Mutational analysis of a nanobody against a Synechococcus AIG2-like protein

The target, a gamma-glutamylcyclotransferase AIG2-like domain-containing protein from an unclassified Synechococcus, is modelled with this sequence: MQSLDRLFVYGTLKANGSAHDLIRGAEREADGLVENAEVIEVRGYPMLRSGSGTVPGEVYLIPEDRWSALDEWEDAPRAYQRRKRRLMDGREVWVYEAP

The starting binder is a 120-residue nanobody: EVQLVESGGGVVQPGRSLRLSCAASGFTISDYNMHWVRQAPGKGLEWIGWIKTDGDTNYNPSLKSLVTISRDDSTNTLYLQMNSLRAEDTAIYYCARSKEVINAYTILYWGKGTLVTVSS

The site consists of target strands and neighbouring loops. From the binder's CDR3 loop, Lys99, Tyr105, Thr106 and Ile107 reach the surface around target Glu38, Val39, Pro46 and Thr54. The framework also takes part: binder Trp47 lies against target Asp31, Leu33 and Pro56, while binder Leu45, Asn60, Pro61 and Trp110 meet target Met88, Asp31, Arg28 and Thr54, respectively. Numbering is sequential along each chain and follows no antibody scheme.

All structures and binding outcomes here are predictions, with no experimental measurements behind them. Each round mutates the best design so far, called the parent.

1. The binder receives Tyr105→Gly, Thr106→Tyr and Ile107→Thr. In the parent, Tyr105 rests on target Gly11, Val39 and Pro46, while Thr106 and Ile107 hydrogen-bond to the backbone of target Val39 and Thr54, respectively. Predicted binding after these mutations is weaker, and the parent stays. The variant has no reliable pose, so lost nonpolar packing and crowding at position 106 are only possible explanations.

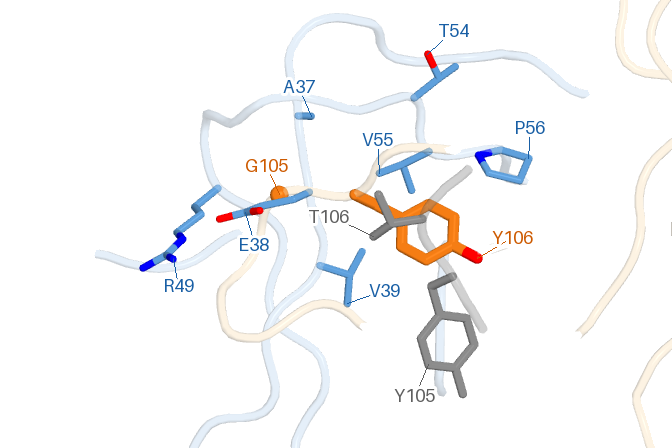
Thr106→Tyr and Tyr105→Gly are overlaid on the parent's pose, with old side chains gray, new ones orange and target residues, including Glu38, Val39 and Thr54, blue. Throughout, dashed lines are the polar contacts of just the one model drawn; only those that persist from model to model count as bonds in the text.

2. Lys99→Asp and Glu100→Ser alter the start of CDR3. Lys99 forms a salt bridge with target Glu38, whereas Glu100 has no stable contact. In silico, the variant's affinity improves greatly over the parent, which it replaces. Neither new residue holds the target, but the pose shifts: binder Val101 gains target Val39 and Ile40, binder Val37 gains target Leu33, and binder Tyr105 leaves its former partners for target Pro56. The new hydrophobic packing plausibly outweighs the lost salt bridge, although neither mutation can be credited alone.

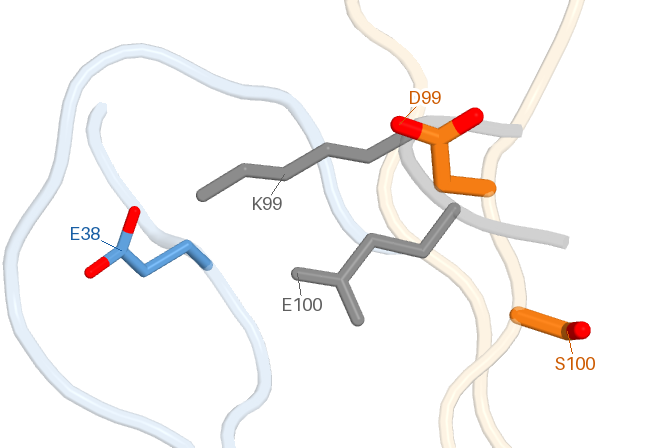
Lys99→Asp and Glu100→Ser are shown with target Glu38.

3. Tyr105→Thr and Thr106→Arg replace the ring on target Pro56 and the threonine that touches target Glu38 and Gly53 and bonds to the Val39 backbone. Once they are made, the binder is expected to grip far more loosely than the parent, which is kept. No dependable pose emerges. Arginine might seem suited to a nearby glutamate, but it may be too long to reproduce threonine's close approach to the strand.

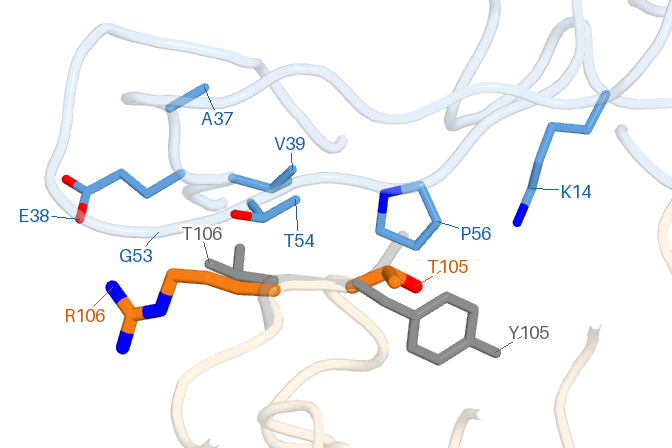
Thr106→Arg and Tyr105→Thr are overlaid on the parent's pose near target Glu38, Val39 and Pro56.

4. This round combines Asp31→Ser in the binder's CDR1, Lys52→Glu in CDR2 and Leu108→Ala in CDR3. The first two positions make no lasting contact, and Leu108 only grazes target Ser52 and Gly53. Modelled binding after these mutations is stronger, and all three are carried forward. None of the new residues engages the target steadily, though binder Trp47 gains contact with target Gly57. The contacts do not clearly explain the gain.

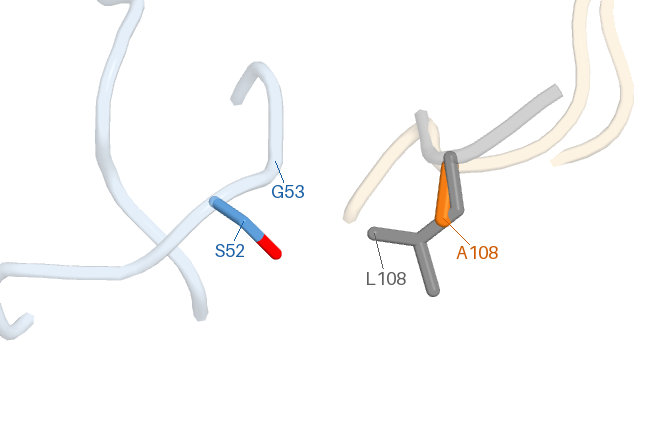
Leu108→Ala is shown with target Ser52 and Gly53.

5. Val101→Ala, Tyr105→Phe and Ile107→Phe are made together in CDR3. Val101 sits against target Val39, Ile40, Glu41 and Pro46, Tyr105 against target Pro56, and Ile107 against target Thr54 and Pro56. In silico, affinity declines sharply relative to the parent, and the variant is dropped. Its placement is uncertain. Alanine may underfill the valine's patch, or phenylalanine may be too bulky at 107.

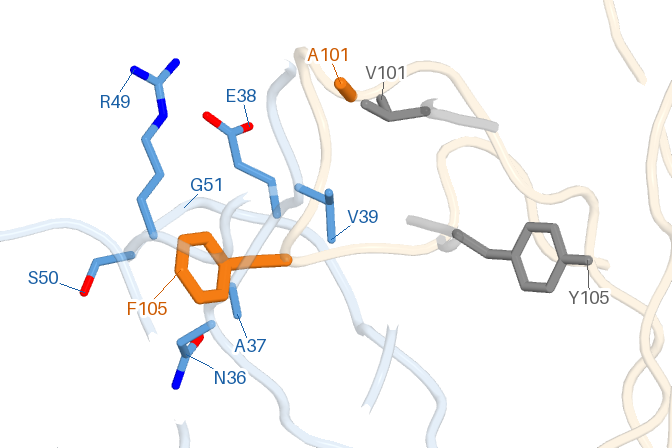
Tyr105→Phe and Val101→Ala are overlaid on the parent's pose near target Glu38, Val39 and Arg49.

6. Asn103→Thr and Ala104→Asp change the middle of CDR3. Asn103 touches target Gly11 and hydrogen-bonds to its backbone, while its own backbone bonds to target Lys14. Ala104 nestles against target Tyr10, Val39 and Pro46. With both mutations, the predicted grip is much looser, and the parent stands. Thr103 moves to target Val39 and Ile40, bonding to the Val39 backbone, and binder Val101 loses both as partners. Asp104 finds no steady contact, suggesting that a charge suits alanine's largely nonpolar niche poorly.

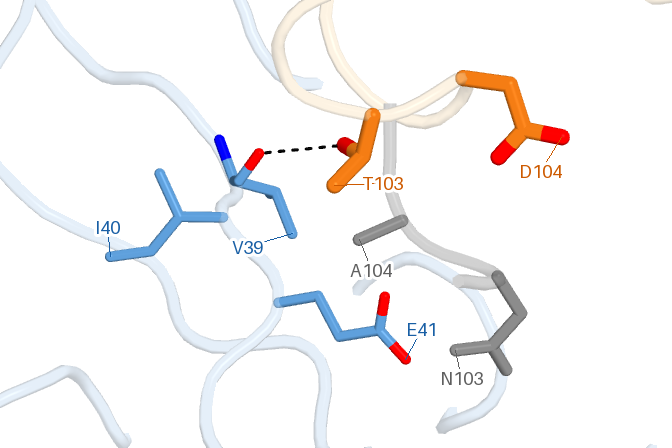
Asn103→Thr and Ala104→Asp appear with target Val39, Ile40 and Glu41, with the parent overlaid on the new pose.

7. Asn103→Ser alone shortens the binder residue that links target Gly11 and Lys14. Computed binding after this mutation is far weaker, so asparagine stays. The complex cannot be placed with confidence. Serine can donate a hydrogen bond, but probably lacks the reach to make the one to Gly11.

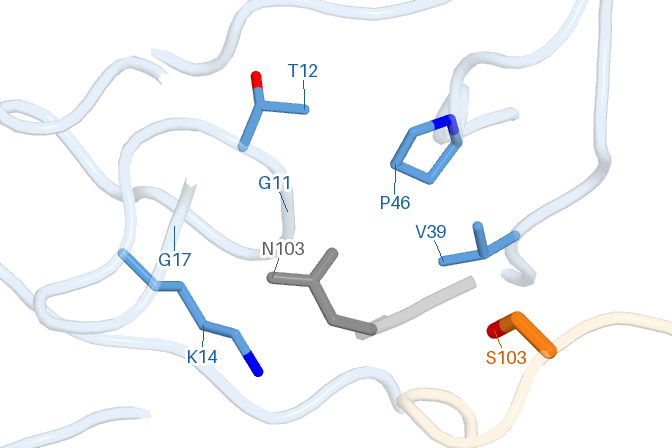
Asn103→Ser is overlaid on the parent's pose near target Gly11, Thr12 and Lys14.

8. Asn103→Asp, Tyr105→Arg and Thr106→Ser change the binder's contacts with target Gly11 and Lys14, Pro56, and Glu38 and Val39, respectively. In silico, affinity falls far below that of the parent, which is retained. No trustworthy pose results. Aspartate has asparagine's shape without its donor group, and serine lacks threonine's methyl; either could matter, as could the arginine.

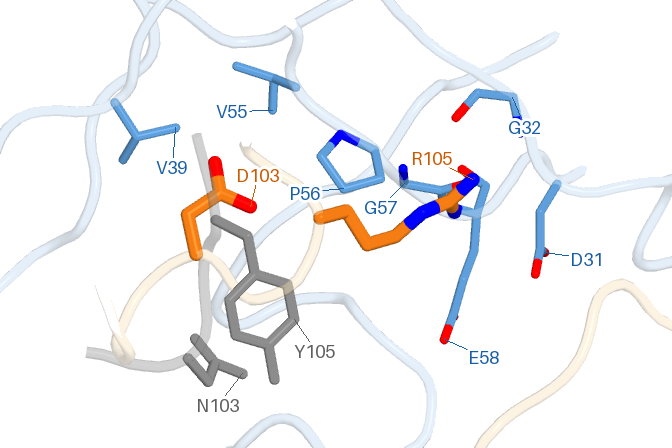
Tyr105→Arg and Asn103→Asp are overlaid on the parent's pose near target Asp31, Val39 and Pro56.

9. Asn103→Tyr puts an aromatic ring in place of the binder amide that bonds to target Gly11. Once it is made, the binder is predicted to hold far more loosely than the parent, and the mutation is discarded. Tyr103 keeps the backbone bond to target Lys14 but loses Gly11, and binder Val101 loses target Pro46. The Lys14 bond, which needs no particular side chain, thus appears insufficient by itself.

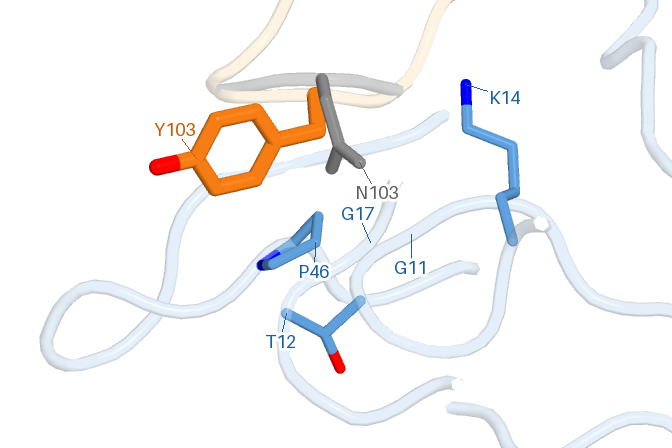
Asn103→Tyr is shown with target Gly11, Lys14 and Pro46.

10. The binder receives Ile102→Ala, Thr106→Gly and Ile107→Tyr. Ile102 covers target Glu41, Gly44, Tyr45 and Pro46, while the other two bond to the target backbone at Val39 and Thr54. Predicted binding afterwards is much weaker, leaving the parent unchanged. The pose is unresolved, but the first two mutations remove side-chain atoms that probably help seat the loop, and tyrosine may crowd position 107.

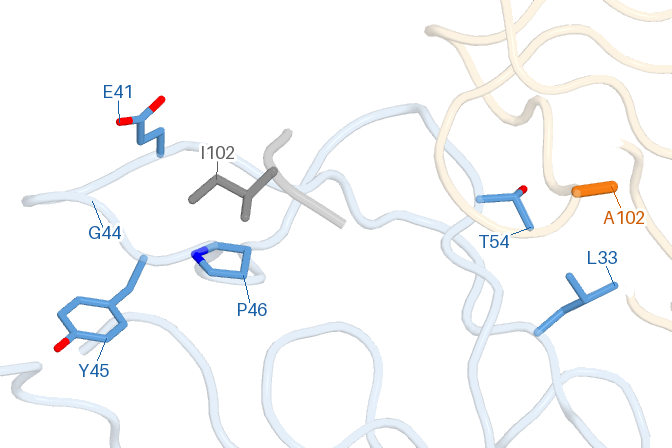
Ile102→Ala is overlaid on the parent's pose near target Glu41, Gly44, Tyr45 and Pro46.

11. Asn58→Tyr, at a CDR2 position with no stable contact, accompanies Asn103→Gln and Thr106→Gln, at the positions bonded to target Gly11 and Val39. In silico, affinity declines steeply, and the parent is kept. Tyr58 remains unengaged. Gln103 touches target Gly11 and Pro46 and keeps the Lys14 bond, but loses the bond to Gly11. Gln106 keeps its Val39 bond without packing against target Glu38. Binder Trp47, Pro61 and Val101 also shed contacts, so the longer amides may disturb the wider fit.

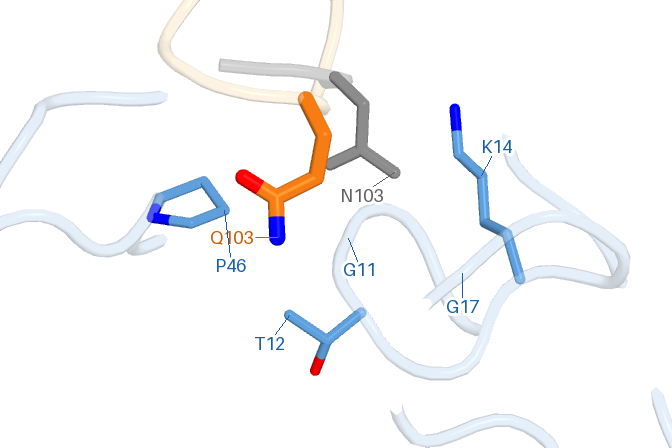
Asn103→Gln is shown with target Gly11, Lys14 and Pro46.

12. Asn103→Ala, Thr106→Tyr and Ile107→Met replace the binder residues bonded to the backbone of target Gly11, Val39 and Thr54. Once they are made, the expected grip is far looser than the parent's, and none is adopted. There is no reliable structure to inspect. Alanine cannot supply a side-chain hydrogen bond, and the other mutations remove β-branched residues that may suit an extended strand.

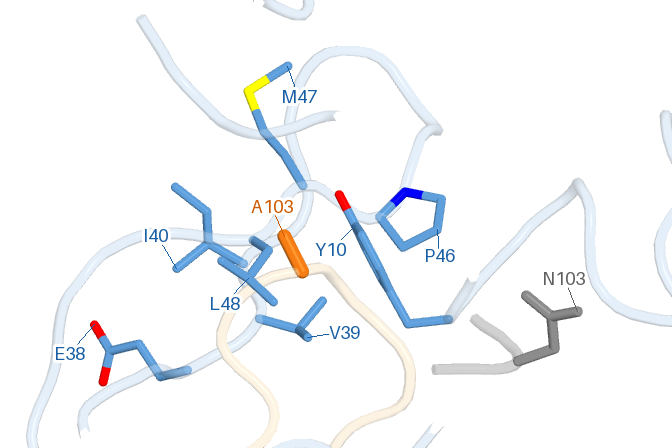
Asn103→Ala is overlaid on the parent's pose near target Tyr10, Val39 and Pro46.

13. His35→Tyr in CDR1 joins Val101→Leu and Tyr105→Glu in CDR3. His35 only brushes target Pro56, Tyr105 rests on it, and Val101 occupies the patch around target Ile40. Modelled binding after these mutations is far weaker, so the parent remains. The binding geometry is uncertain. Glutamate is probably a poor substitute for a ring against proline, though either larger residue could also interfere.

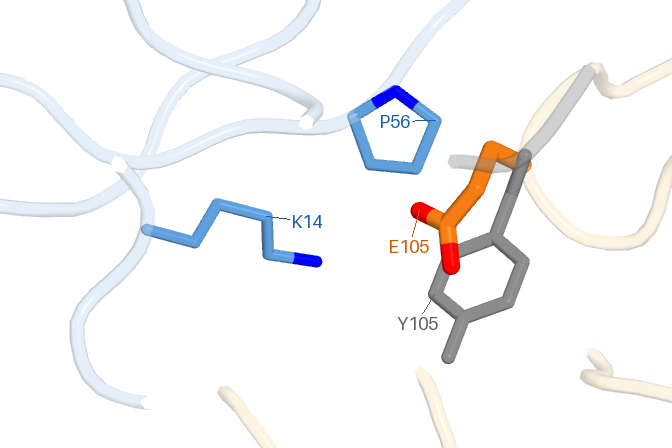
Tyr105→Glu is shown with target Lys14 and Pro56.

14. Val101→Leu and Asn103→His enlarge the binder residues facing the target's Ile40 patch and Gly11 loop. In silico, affinity drops greatly relative to the parent, and the pair is set aside. No convincing pose is found. Histidine may misplace the hydrogen-bond donor, and leucine's own effect cannot be separated.

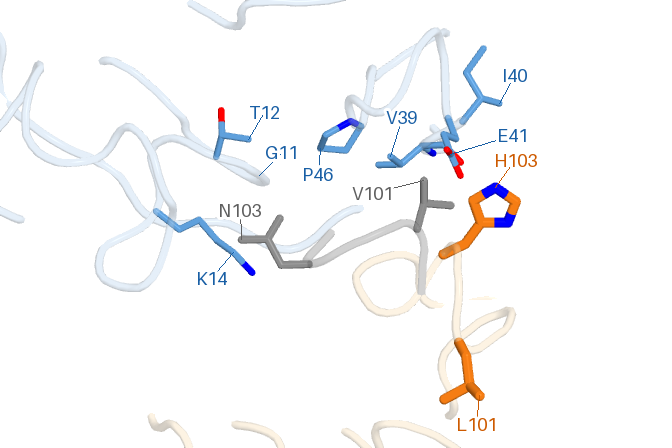
Asn103→His and Val101→Leu are overlaid on the parent's pose near target Gly11, Lys14, Val39 and Ile40.

15. Ala108→Lys changes a CDR3 residue with no persistent target contact. Once it is made, the binder is predicted to grip more tightly than the parent, and the variant becomes the new parent. Lys108 forms a salt bridge with target Glu38, the likely source of the gain from this single mutation. The acid once paired with binder Lys99 now has a partner that apparently fits the shifted pose.

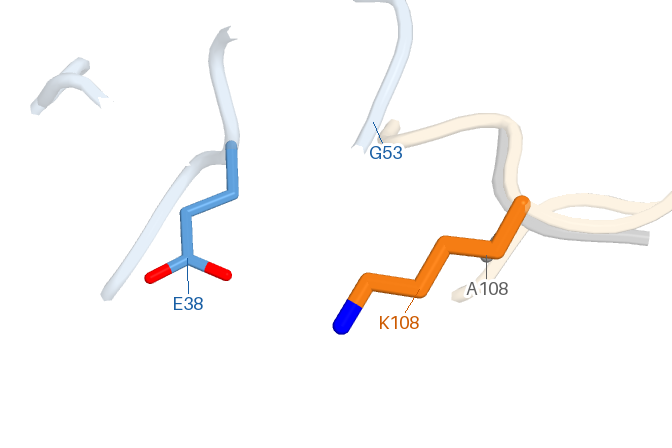
Ala108→Lys is shown with target Glu38 and Gly53.

16. Asn103→Ser and Ala104→Gly trim the binder's amide at target Gly11 and its methyl against target Tyr10, Val39 and Pro46. Computed binding after these mutations is much weaker, and neither is kept. Ser103 bonds to the backbone of target Val39 instead, and Gly104 makes no stable contact. Binder Val101 and Tyr105 lose target Pro46 and Pro56, respectively, suggesting that the loop settles differently.

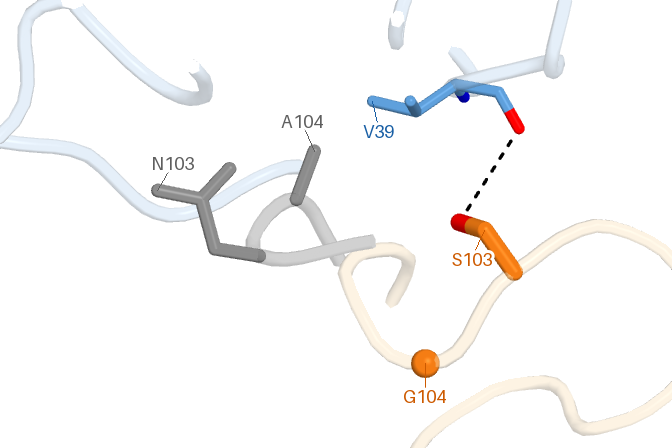
Asn103→Ser and Ala104→Gly appear with target Val39, with the parent overlaid on the new pose.

17. Asn103→Ile places a branched hydrocarbon at the binder position bonded to target Gly11 and Lys14. In silico, affinity declines sharply relative to the parent, which stays. Ile103 merely skims target Val39. Binder Tyr105 gains target Val39 and Pro46, while binder Val101 loses target Val39, Ile40 and Glu41. Without a side-chain donor for Gly11, the loop seems to slip.

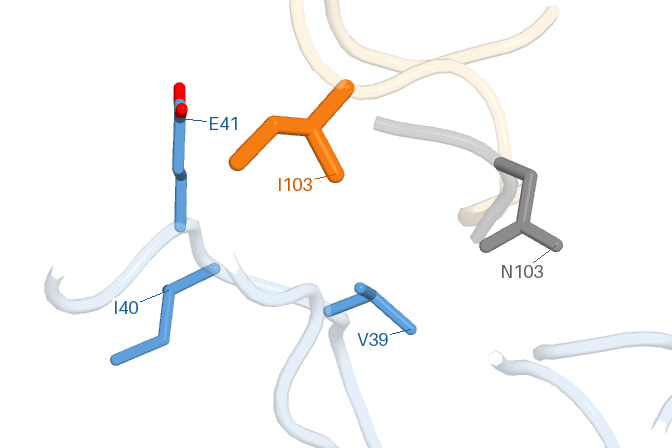
Asn103→Ile appears with target Val39, Ile40 and Glu41, with the parent overlaid on the new pose.

The best design overall comes from round 15: EVQLVESGGGVVQPGRSLRLSCAASGFTISSYNMHWVRQAPGKGLEWIGWIETDGDTNYNPSLKSLVTISRDDSTNTLYLQMNSLRAEDTAIYYCARSDSVINAYTIKYWGKGTLVTVSS

This binder carries Asp31→Ser, Lys52→Glu, Lys99→Asp, Glu100→Ser and Leu108→Lys. It is predicted to bind far more strongly than the starting nanobody, and its interface is modelled with moderate confidence.

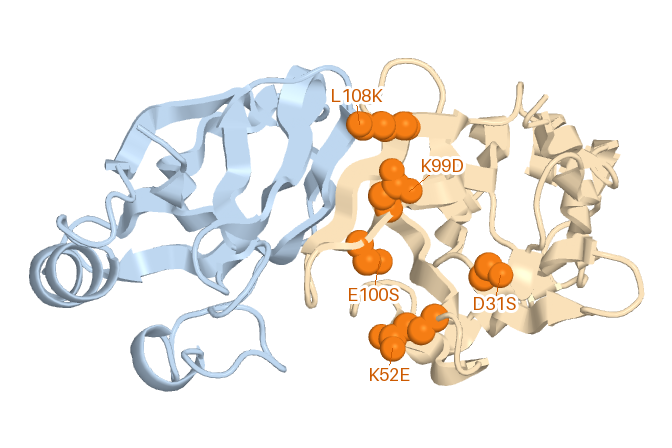
The final complex is shown with the target pale blue, the binder pale orange and side chains that differ from the start as orange spheres.

The predictions favor an interface carried by binder residues 101 to 108, supported by framework Leu45, Trp47, Asn60, Pro61 and Trp110. The clearest preference is for asparagine at 103, whose amide appears to have the length and geometry to bond to the backbone of target Gly11; serine, tyrosine and isoleucine are each strongly disfavored alone. Lysine at 108, paired with target Glu38, also has support from a single mutation. Asp99 and Ser100 are favored as a pair, apparently through their effect on the pose.

The other preferences rest on combined mutations and are less certain. The models favor aliphatic Val101, Ile102 and Ala104 around target Pro46, aromatic Tyr105 on target Pro56, compact Thr106 bonded to target Val39, and Ile107 paired backbone to backbone with target Thr54. They argue against introducing charges at binder positions 103 to 106, or resizing the closely fitted side chains from 101 to 107. The predicted gains all come from mutations outside that stretch.